Engineer: A methionine at the end of a helix marks the site on our target, the chemotaxis protein CheW from Geobacteraceae.

The target sequence is MSAVRRFLVMAVGEHHYALPFDQITEVSELRPLSPVPLAPAWCRGATRSHGTVVAVVDLAAYFDGEPEPDPQQLVVLDLQAGSLALQVGPVTTLVTESSDYLHQDERGCWLETPQGRAVLLEAAELVQEIAAAMTRPLY

The starting minibinder, 79 residues long, is SEREAYLRFYAERLAELIKIAEEKTKGDKKLLRKVKLQIAVLLLAAMDGKEDLGDYNILDDDPEVLEETVDKIVEKYSQ

Co-folded model of the target and the binder:
């Protein structure tokens, strides 16, 4: 049985990350965000997607501590995984029928792409990590 | 002092809503984290006066209204 896999490859700072397409609700151009004044610095604000209010996270700021230098796209994650969207740089699509592009090492999985190595993310795991970081006590 | 009062209210209300969420999610830690994220975003939006984003019931002083609000959020992520 041969399965076609689709991934969104996202530029994030100087790195590339990939998300399976079935873990994404929508990809859109950037739009104005409502500020969220007490949120961590890597949270750019909030917006509504398909009736759900989501937090928008600057993924480069979250991972690397520096704002995305070339913000281009808003990636709303699977809303059943949580109320989260990512602000990222340019994106491309990778379509494959083979696991030959998938690699694994001690720190996780990654994909070989025309843009180079892209670290594979999972929406549910990312939501769990960010939800913990977002809801820590302020005292 | 106004900033301190604002931060105190946020921390106290968030803790109150999370406690309700912990009771309603019954040890399902992954569900609880999804609910916590939604609560945090909605509370911050409501406190900042973002009428088009917030569910202002999250600011209500009535515990029954708060429980109903958390019920709706939990139900949303339980499907």
């Amino acid at each position: 049985m041969s399965a076609v896999r689709r991934f969104l490859v996202m530029a994030v700072g100087e790195h590339h990350y990939a998300l399976p397409f079935d873990q994404i609700t929508e990809v859109s151009e950037l739009r104005p965000l409502s500020p969220v004044p007490l949120a961590p610095a890597w949270c750019r604000g909030a917006t509504r997607s398909h009736g759900t209010v989501v937090a928008v996270v600057d993924l480069a700021a979250y991972f690397d501590g520096e704002p995305e230098p070339d913000p281009q796209q808003l990636v709303v994650l699977d809303l059943q995984a949580g109320s989260l969207a990512l602000q990222v740089g340019p994106v491309t699509t990778l379509v494959t029928e083979s696991s030959d592009y998938l690699h694994q090492d001690e720190r996780g999985c990654w994909l070989e792409t025309p843009q180079g190595r892209a670290v594979l993310l999972e929406a549910a795991e990312l939501v769990q990590e960010i939800a913990a970081a977002m809801t820590r006590p302020l005292y | 002092s106004e900033r301190e009062a604002y931060l105190r209210f946020y921390a106290e209300r968030l803790a109150e809503l999370i406690k309700i969420a912990e009771e309603k999610t019954k040890g399902d830690k992954k569900l609880l984290r999804k609910v916590k994220l939604q609560i945090a975003v909605l509370l911050l939006a409501a406190m900042d006066g973002k009428e088009d984003l917030g569910d202002y019931n999250i600011l209500d002083d009535d515990p029954e209204v708060l429980e109903e609000t958390v019920d709706k959020i939990v139900e949303k992520y339980s499907q």

Analyst: None of these binders has been made or assayed, so structures and outcomes alike are predictions. Each trial is compared with the parent, the best design so far. Substitutions are always in the binder, and the residues they touch are the target's.

Engineer: The first trial is Lys30His with Val41Gln, in helix 2. Lys30 touches target Gln128, and Val41 rests on Val53 and Ala55. Could the pair cost the binder some grip?

Analyst: Yes, the predicted grip loosens sharply, and no reliable pose emerges. A polar glutamine may suit that hydrophobic strand poorly, though either substitution could be responsible.

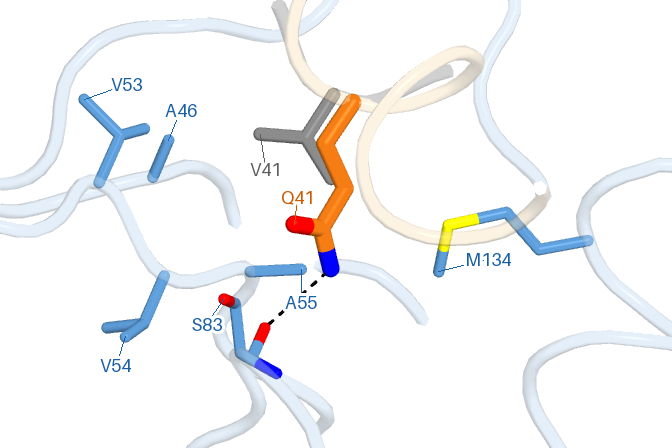
Val41Gln, with the old side chain gray, the new one orange, and target residues including Val53 and Ala55 blue. Each close-up shows one of several predicted models, with close polar atoms joined by dashes; some don't hold up in repeat predictions, and the text doesn't count them.

Engineer: Binder Lys34 hydrogen-bonds to the target's Gln80 backbone. Weaker or stronger: Lys34Arg, with Val41Met at that same strand contact?

Analyst: Much weaker in the prediction, again without a dependable pose. Methionine is hydrophobic, so size may also matter at position 41, but Lys34Arg clouds that inference.

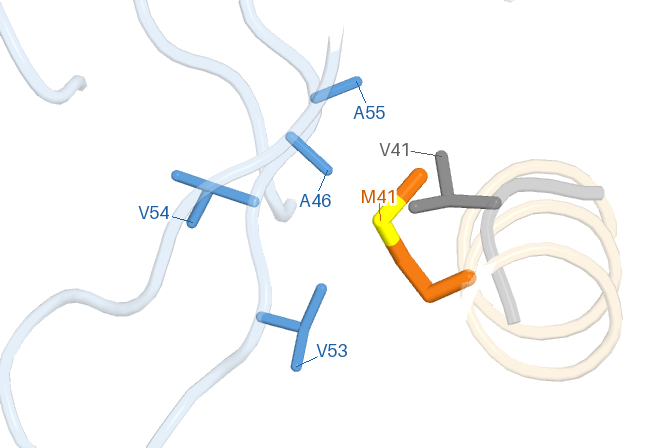
Val41Met beside target Ala46, Val53, Val54 and Ala55.

Engineer: Leu14, in helix 1, makes no lasting target contact. Should Leu14Arg go into affinity maturation?

Analyst: Not in this form; it seems to undermine predicted binding badly. No trustworthy pose is available to explain why.

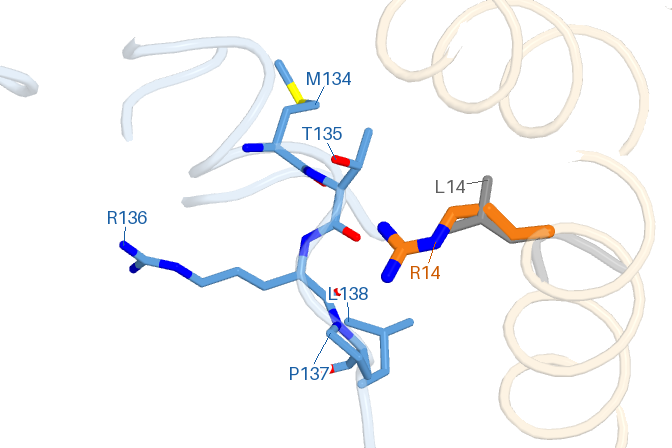
Leu14Arg laid onto the parent's pose, near target Met134 through Leu138.

Engineer: Nearby Ile18 also lacks a steady contact. Could Leu14Arg with Ile18Phe loosen the grip?

Analyst: No, the modelled grip tightens greatly, and this becomes the parent. Arg14 hydrogen-bonds to the backbone of target Met134 and Arg136 and lies against Thr135 and Leu138, while Phe18 meets Thr135. Since arginine alone fares badly, the ring may help seat it against that loop's carbonyls.

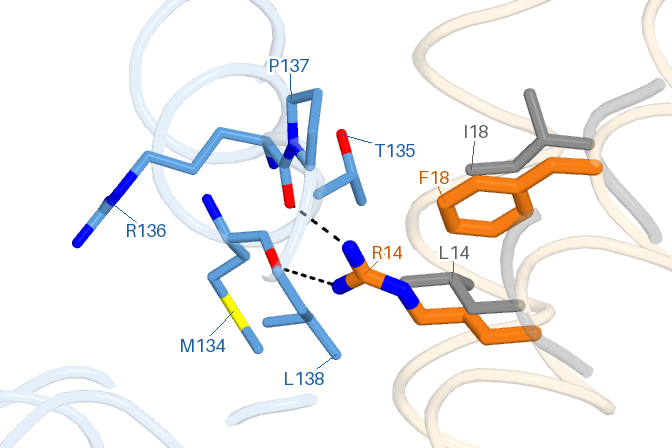
Leu14Arg and Ile18Phe beside target Met134 through Leu138.

Engineer: Weaker or stronger: Arg14Tyr, replacing the arginine on that loop?

Analyst: Far weaker, as computed. Tyrosine only grazes target Leu38, and binder Tyr10 loses Leu38 and Leu138. The missing backbone hydrogen bonds are the likely cause.

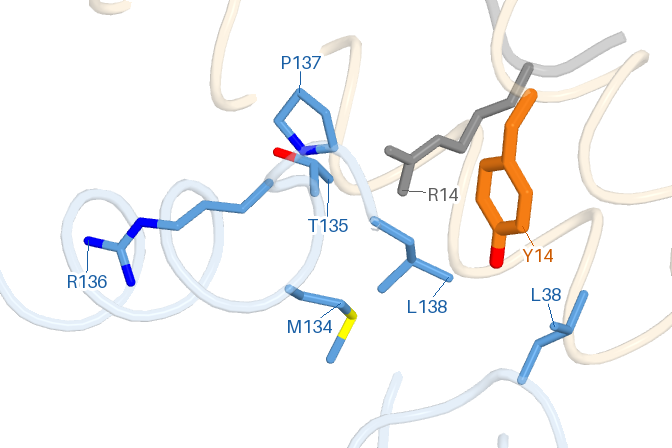
Arg14Tyr with target Leu38 and Met134 through Leu138.

Engineer: In helix 2, Ala40 brushes target Thr135 and Leu42 leans on Val53. Should Ala40Val and Leu42Met go forward?

Analyst: Yes; they seem to boost predicted binding, and both join the parent. Val40 only skims Met134 and Thr135, and Met42 has no steady partner. Binder Tyr77 gains a backbone hydrogen bond to Gln80, but the contacts don't clearly explain the gain.

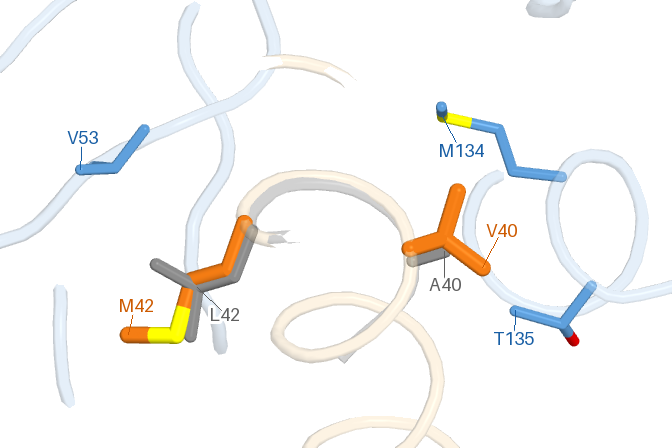
Ala40Val and Leu42Met with target Val53, Met134 and Thr135.

Engineer: Arg14 still holds the target loop, and the binder's terminal Gln79 touches Gln80. Could Arg14Phe with Gln79Asn cost some grip?

Analyst: Yes, the predicted grip loosens greatly. Phe14 keeps Leu138 but cannot donate arginine's hydrogen bonds, probably the larger loss. Asn79 hardly reaches Gln80.

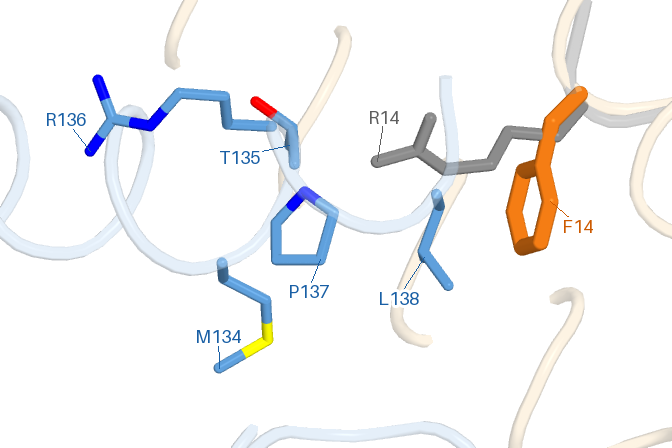
Arg14Phe beside target Met134 through Leu138.

Engineer: In the binder's loop, Glu51 hydrogen-bonds to target Ser34 and forms a salt bridge with Arg48, while Leu53 grazes Arg48 and Val53. Weaker or stronger: Glu51Ile with Leu53Val?

Analyst: Stronger, by prediction, and both carry forward. Ile51 nestles against target Ser34, Thr47, Arg48 and Val53, while the new valine stays marginal. Binder Gln38 and Tyr77 gain hydrogen bonds to Ser83. Nonpolar packing may be worth more here than a salt bridge competing with water.

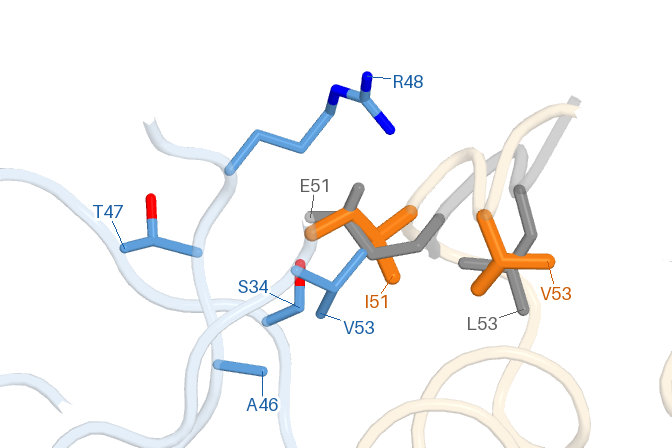
Glu51Ile and Leu53Val near target Ser34, Thr47, Arg48 and Val53.

Engineer: Should Lys34Leu and Ile51Val go into maturation? They alter that isoleucine and the lysine touching target Gln80, Ala81 and Gly82.

Analyst: No; they seem to undermine modelled binding. Leu34 keeps only Ala81, losing the hydrogen bond, and Val51 lets go of Thr47 and Arg48. Either loss could matter.

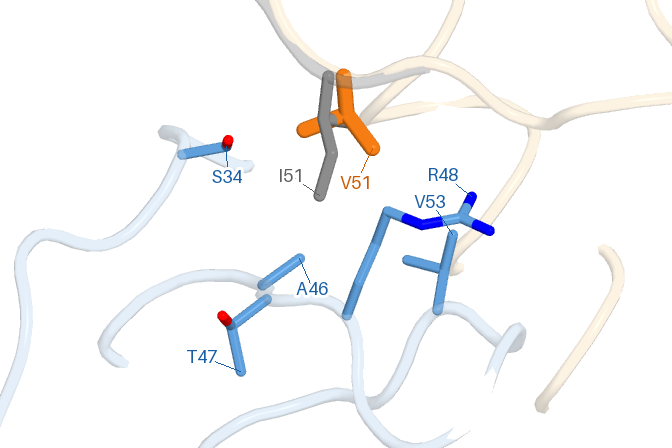
Ile51Val near target Ser34, Thr47, Arg48 and Val53.

Engineer: Leu44, in helix 2, presses on target Val36, Leu38 and Ala39. Could Leu44Ala cost some grip?

Analyst: No, the computed grip tightens, giving a new parent. Ala44 touches only Val36, but binder Tyr10 gains Pro37, Val41 gains Ala46, and Met42 gains Val53. A smaller side chain probably lets its neighbours settle better.

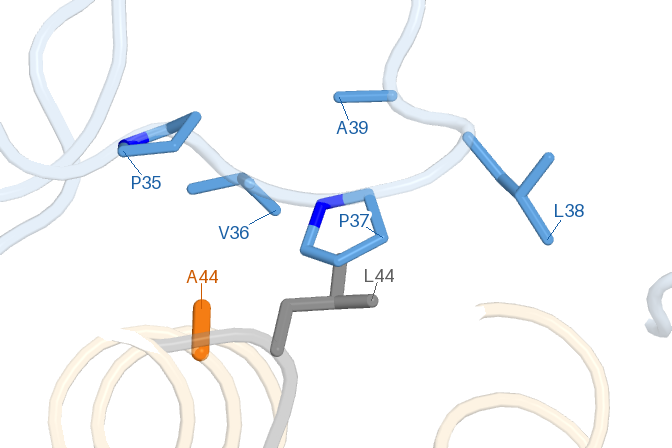
Leu44Ala beside target Pro35 through Ala39.

Engineer: Arg33, in helix 2, lies against target Gln128 and Ala132. Weaker or stronger: Arg33Lys?

Analyst: Neither, in the prediction, so the parent stays. Lysine keeps both contacts, suggesting either long, positive side chain serves.

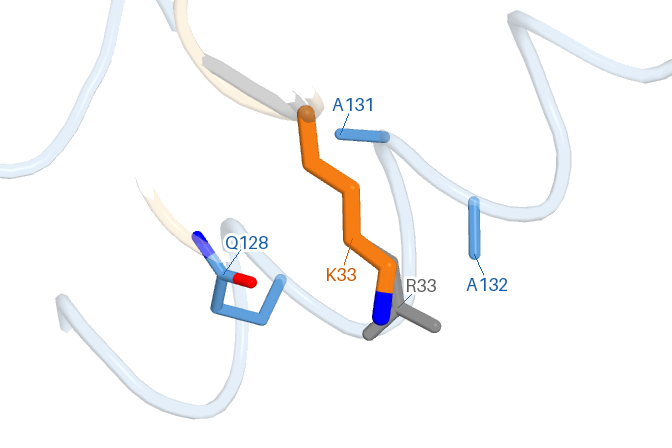
Arg33Lys with target Gln128, Ala131 and Ala132.

Engineer: Lys34 bonds to the target's Gln80 backbone, and Ala44 touches Val36. Should Lys34Tyr with Ala44Leu advance?

Analyst: No; predicted binding falls steeply. Tyr34 bonds to the Ala81 backbone instead and reaches Val127 and Gln128. Leu44 adds Pro37 and Leu38, but binder Arg14 loses its Met134 bond and Val41 loses Ala46. Leucine already ranks below alanine here, so tyrosine's share is uncertain.

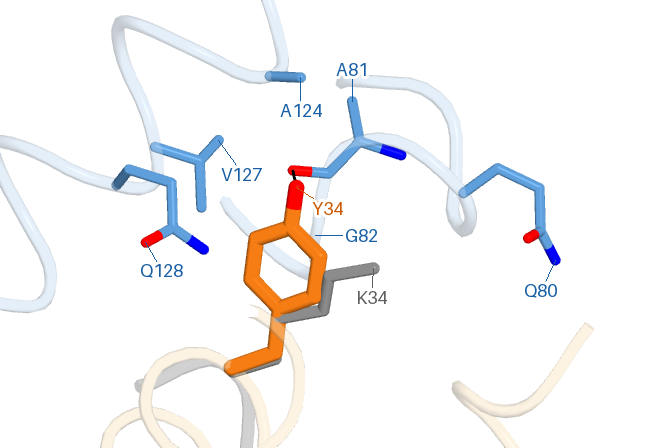
Lys34Tyr near target Gln80, Ala81, Val127 and Gln128.

Engineer: Lys30 contacts target Gln128, and Ile51 covers Thr47 and Arg48. Could Lys30Tyr with Ile51Val loosen the grip?

Analyst: No, the modelled grip stays about as before, and the parent stands. Tyr30 keeps the packing and backbone hydrogen bond with Gln128, and Val51 retains Arg48. That hints that Lys34Leu is the costlier half of the earlier Ile51Val pairing.

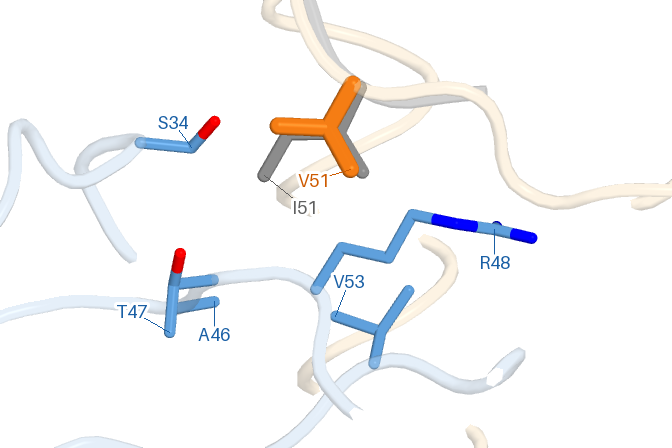
Ile51Val with target Ser34, Thr47 and Arg48.

Engineer: Leu37, in helix 2, sits on target Ala131 and Met134, beside the loop Arg14 holds. Weaker or stronger: Arg14Asp with Leu37Glu?

Analyst: Far weaker, as predicted. Asp14 merely brushes Tyr139, and Glu37 touches Ser83 and Ala131 but loses Met134. Carboxylates probably suit neither the backbone carbonyls nor the hydrophobic patch.

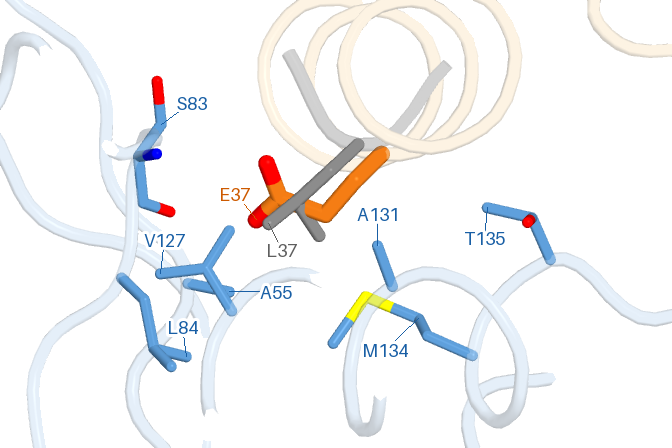
Leu37Glu near target Ser83, Ala131 and Met134.

Engineer: Tyr6, in helix 1, grazes target Pro37, and Arg33 meets Gln128 and Ala132. Should Tyr6Arg with Arg33Lys go into maturation?

Analyst: Optional; predicted binding seems unaffected, and the parent remains. Arg6 finds no steady partner and Lys33 keeps both contacts, so position 6 looks peripheral.

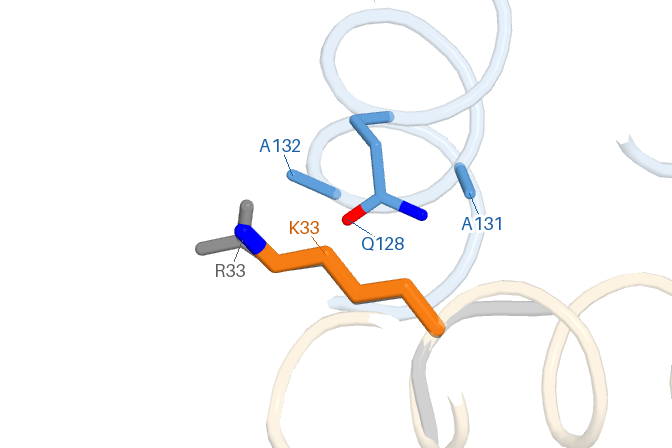
Arg33Lys beside target Gln128 and Ala132.

Engineer: Tyr10, in helix 1, spans target Pro37 and Leu138, while Ala44 meets Val36. Could Tyr10Trp with Ala44Ile cost some grip?

Analyst: Yes, the computed grip loosens. Trp10 adds Leu38 and Ile44 adds Pro37, but binder Asp48 loses Pro35. Bulk at position 44 may again hinder seating, though tryptophan could contribute.

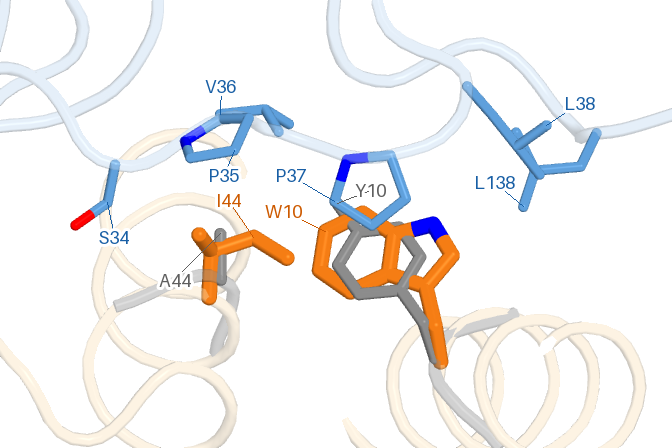
Tyr10Trp and Ala44Ile near target Val36, Pro37, Leu38 and Leu138.

Engineer: In helix 3, Lys76 hydrogen-bonds to target Thr52, and Tyr77 contacts Gln80 and Gly82. Weaker or stronger: Lys76His with Tyr77Gln?

Analyst: Neither, by prediction, so they aren't kept. His76 has no lasting contact, but Gln77 and binder Gln38 hydrogen-bond to Ser83, which may compensate.

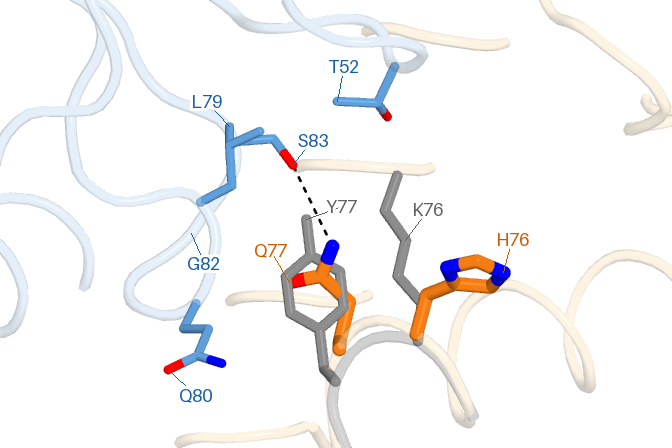
Lys76His and Tyr77Gln near target Thr52, Gln80, Gly82 and Ser83.

Engineer: Met42 now rests on target Val53. Should Met42Thr go forward?

Analyst: Optional; modelled binding seems unchanged, and the parent keeps methionine. Threonine only skims Val53, suggesting this contact adds little.

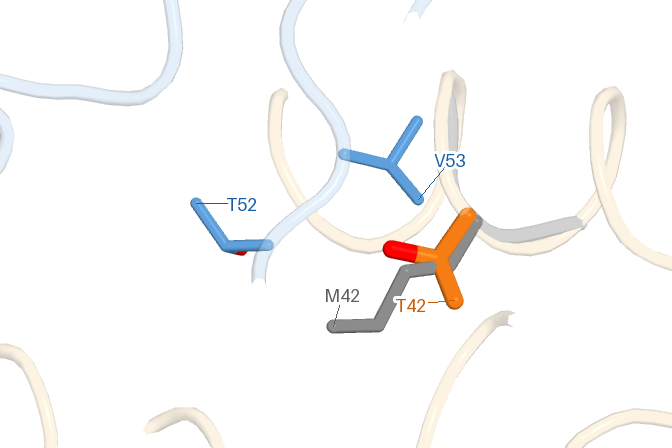
Met42Thr beside target Thr52 and Val53.

Engineer: Arg14 bonds to target Met134 and Arg136, and Val41 sits among Ala46, Val53, Val54 and Ala55. Could Arg14Lys with Val41Phe cost some grip?

Analyst: Yes, the predicted grip loosens. Lys14 holds no steady contact despite its charge. Phe41 reaches Val36, Cys43, Gly45 and Met134 but leaves Val53 and Val54. Lysine may lack arginine's bonding geometry, or the ring may displace the helix.

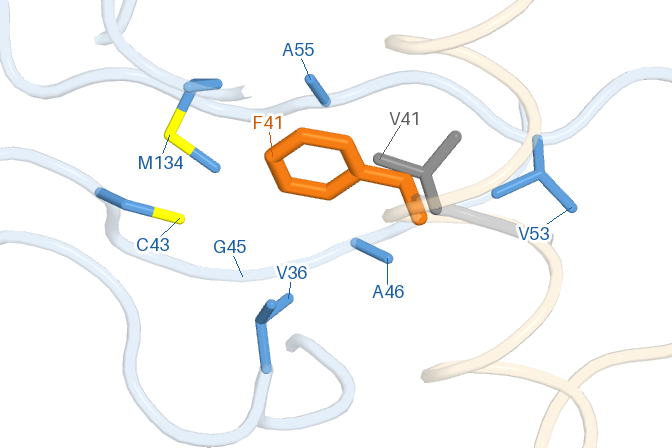
Val41Phe among target Val36, Ala46, Val53, Ala55 and Met134.

Engineer: Which design is best overall?

Analyst: The one carrying Leu14Arg, Ile18Phe, Ala40Val, Leu42Met, Leu44Ala, Glu51Ile and Leu53Val. It ranks far above the start, with a confidently predicted interface.

Its sequence is SEREAYLRFYAERRAELFKIAEEKTKGDKKLLRKVKLQIVVMLAAAMDGKIDVGDYNILDDDPEVLEETVDKIVEKYSQ

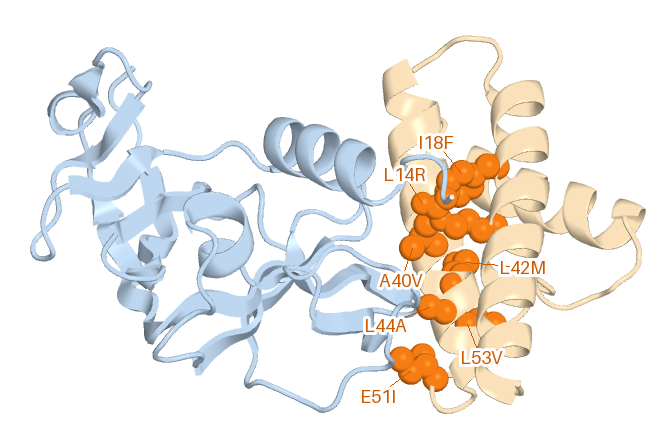
The whole final complex, with the target pale blue, the binder pale orange, and side chains that differ from the start as orange spheres.

Engineer: What does this target want from a binder?

Analyst: The predictions favor arginine at binder position 14, bonding to the backbone of target Met134 and Arg136, provided Phe18 accompanies it. Along helix 2, they favor Lys34 at the Gln80 backbone, hydrophobic Leu37 on Ala131 and Met134, compact Val41 on the strands, and a small alanine at 44. In the binder's loop, isoleucine or valine at 51 suits target Arg48. The evidence for 34, 37, 41 and 51 comes from paired substitutions, so it is less certain.

Binder positions 6, 33, 42, 76 and 77 appear tolerant. The predictions argue against replacing Arg14 once it is seated, adding bulk at 41 or 44, and placing acidic side chains at 14 and 37.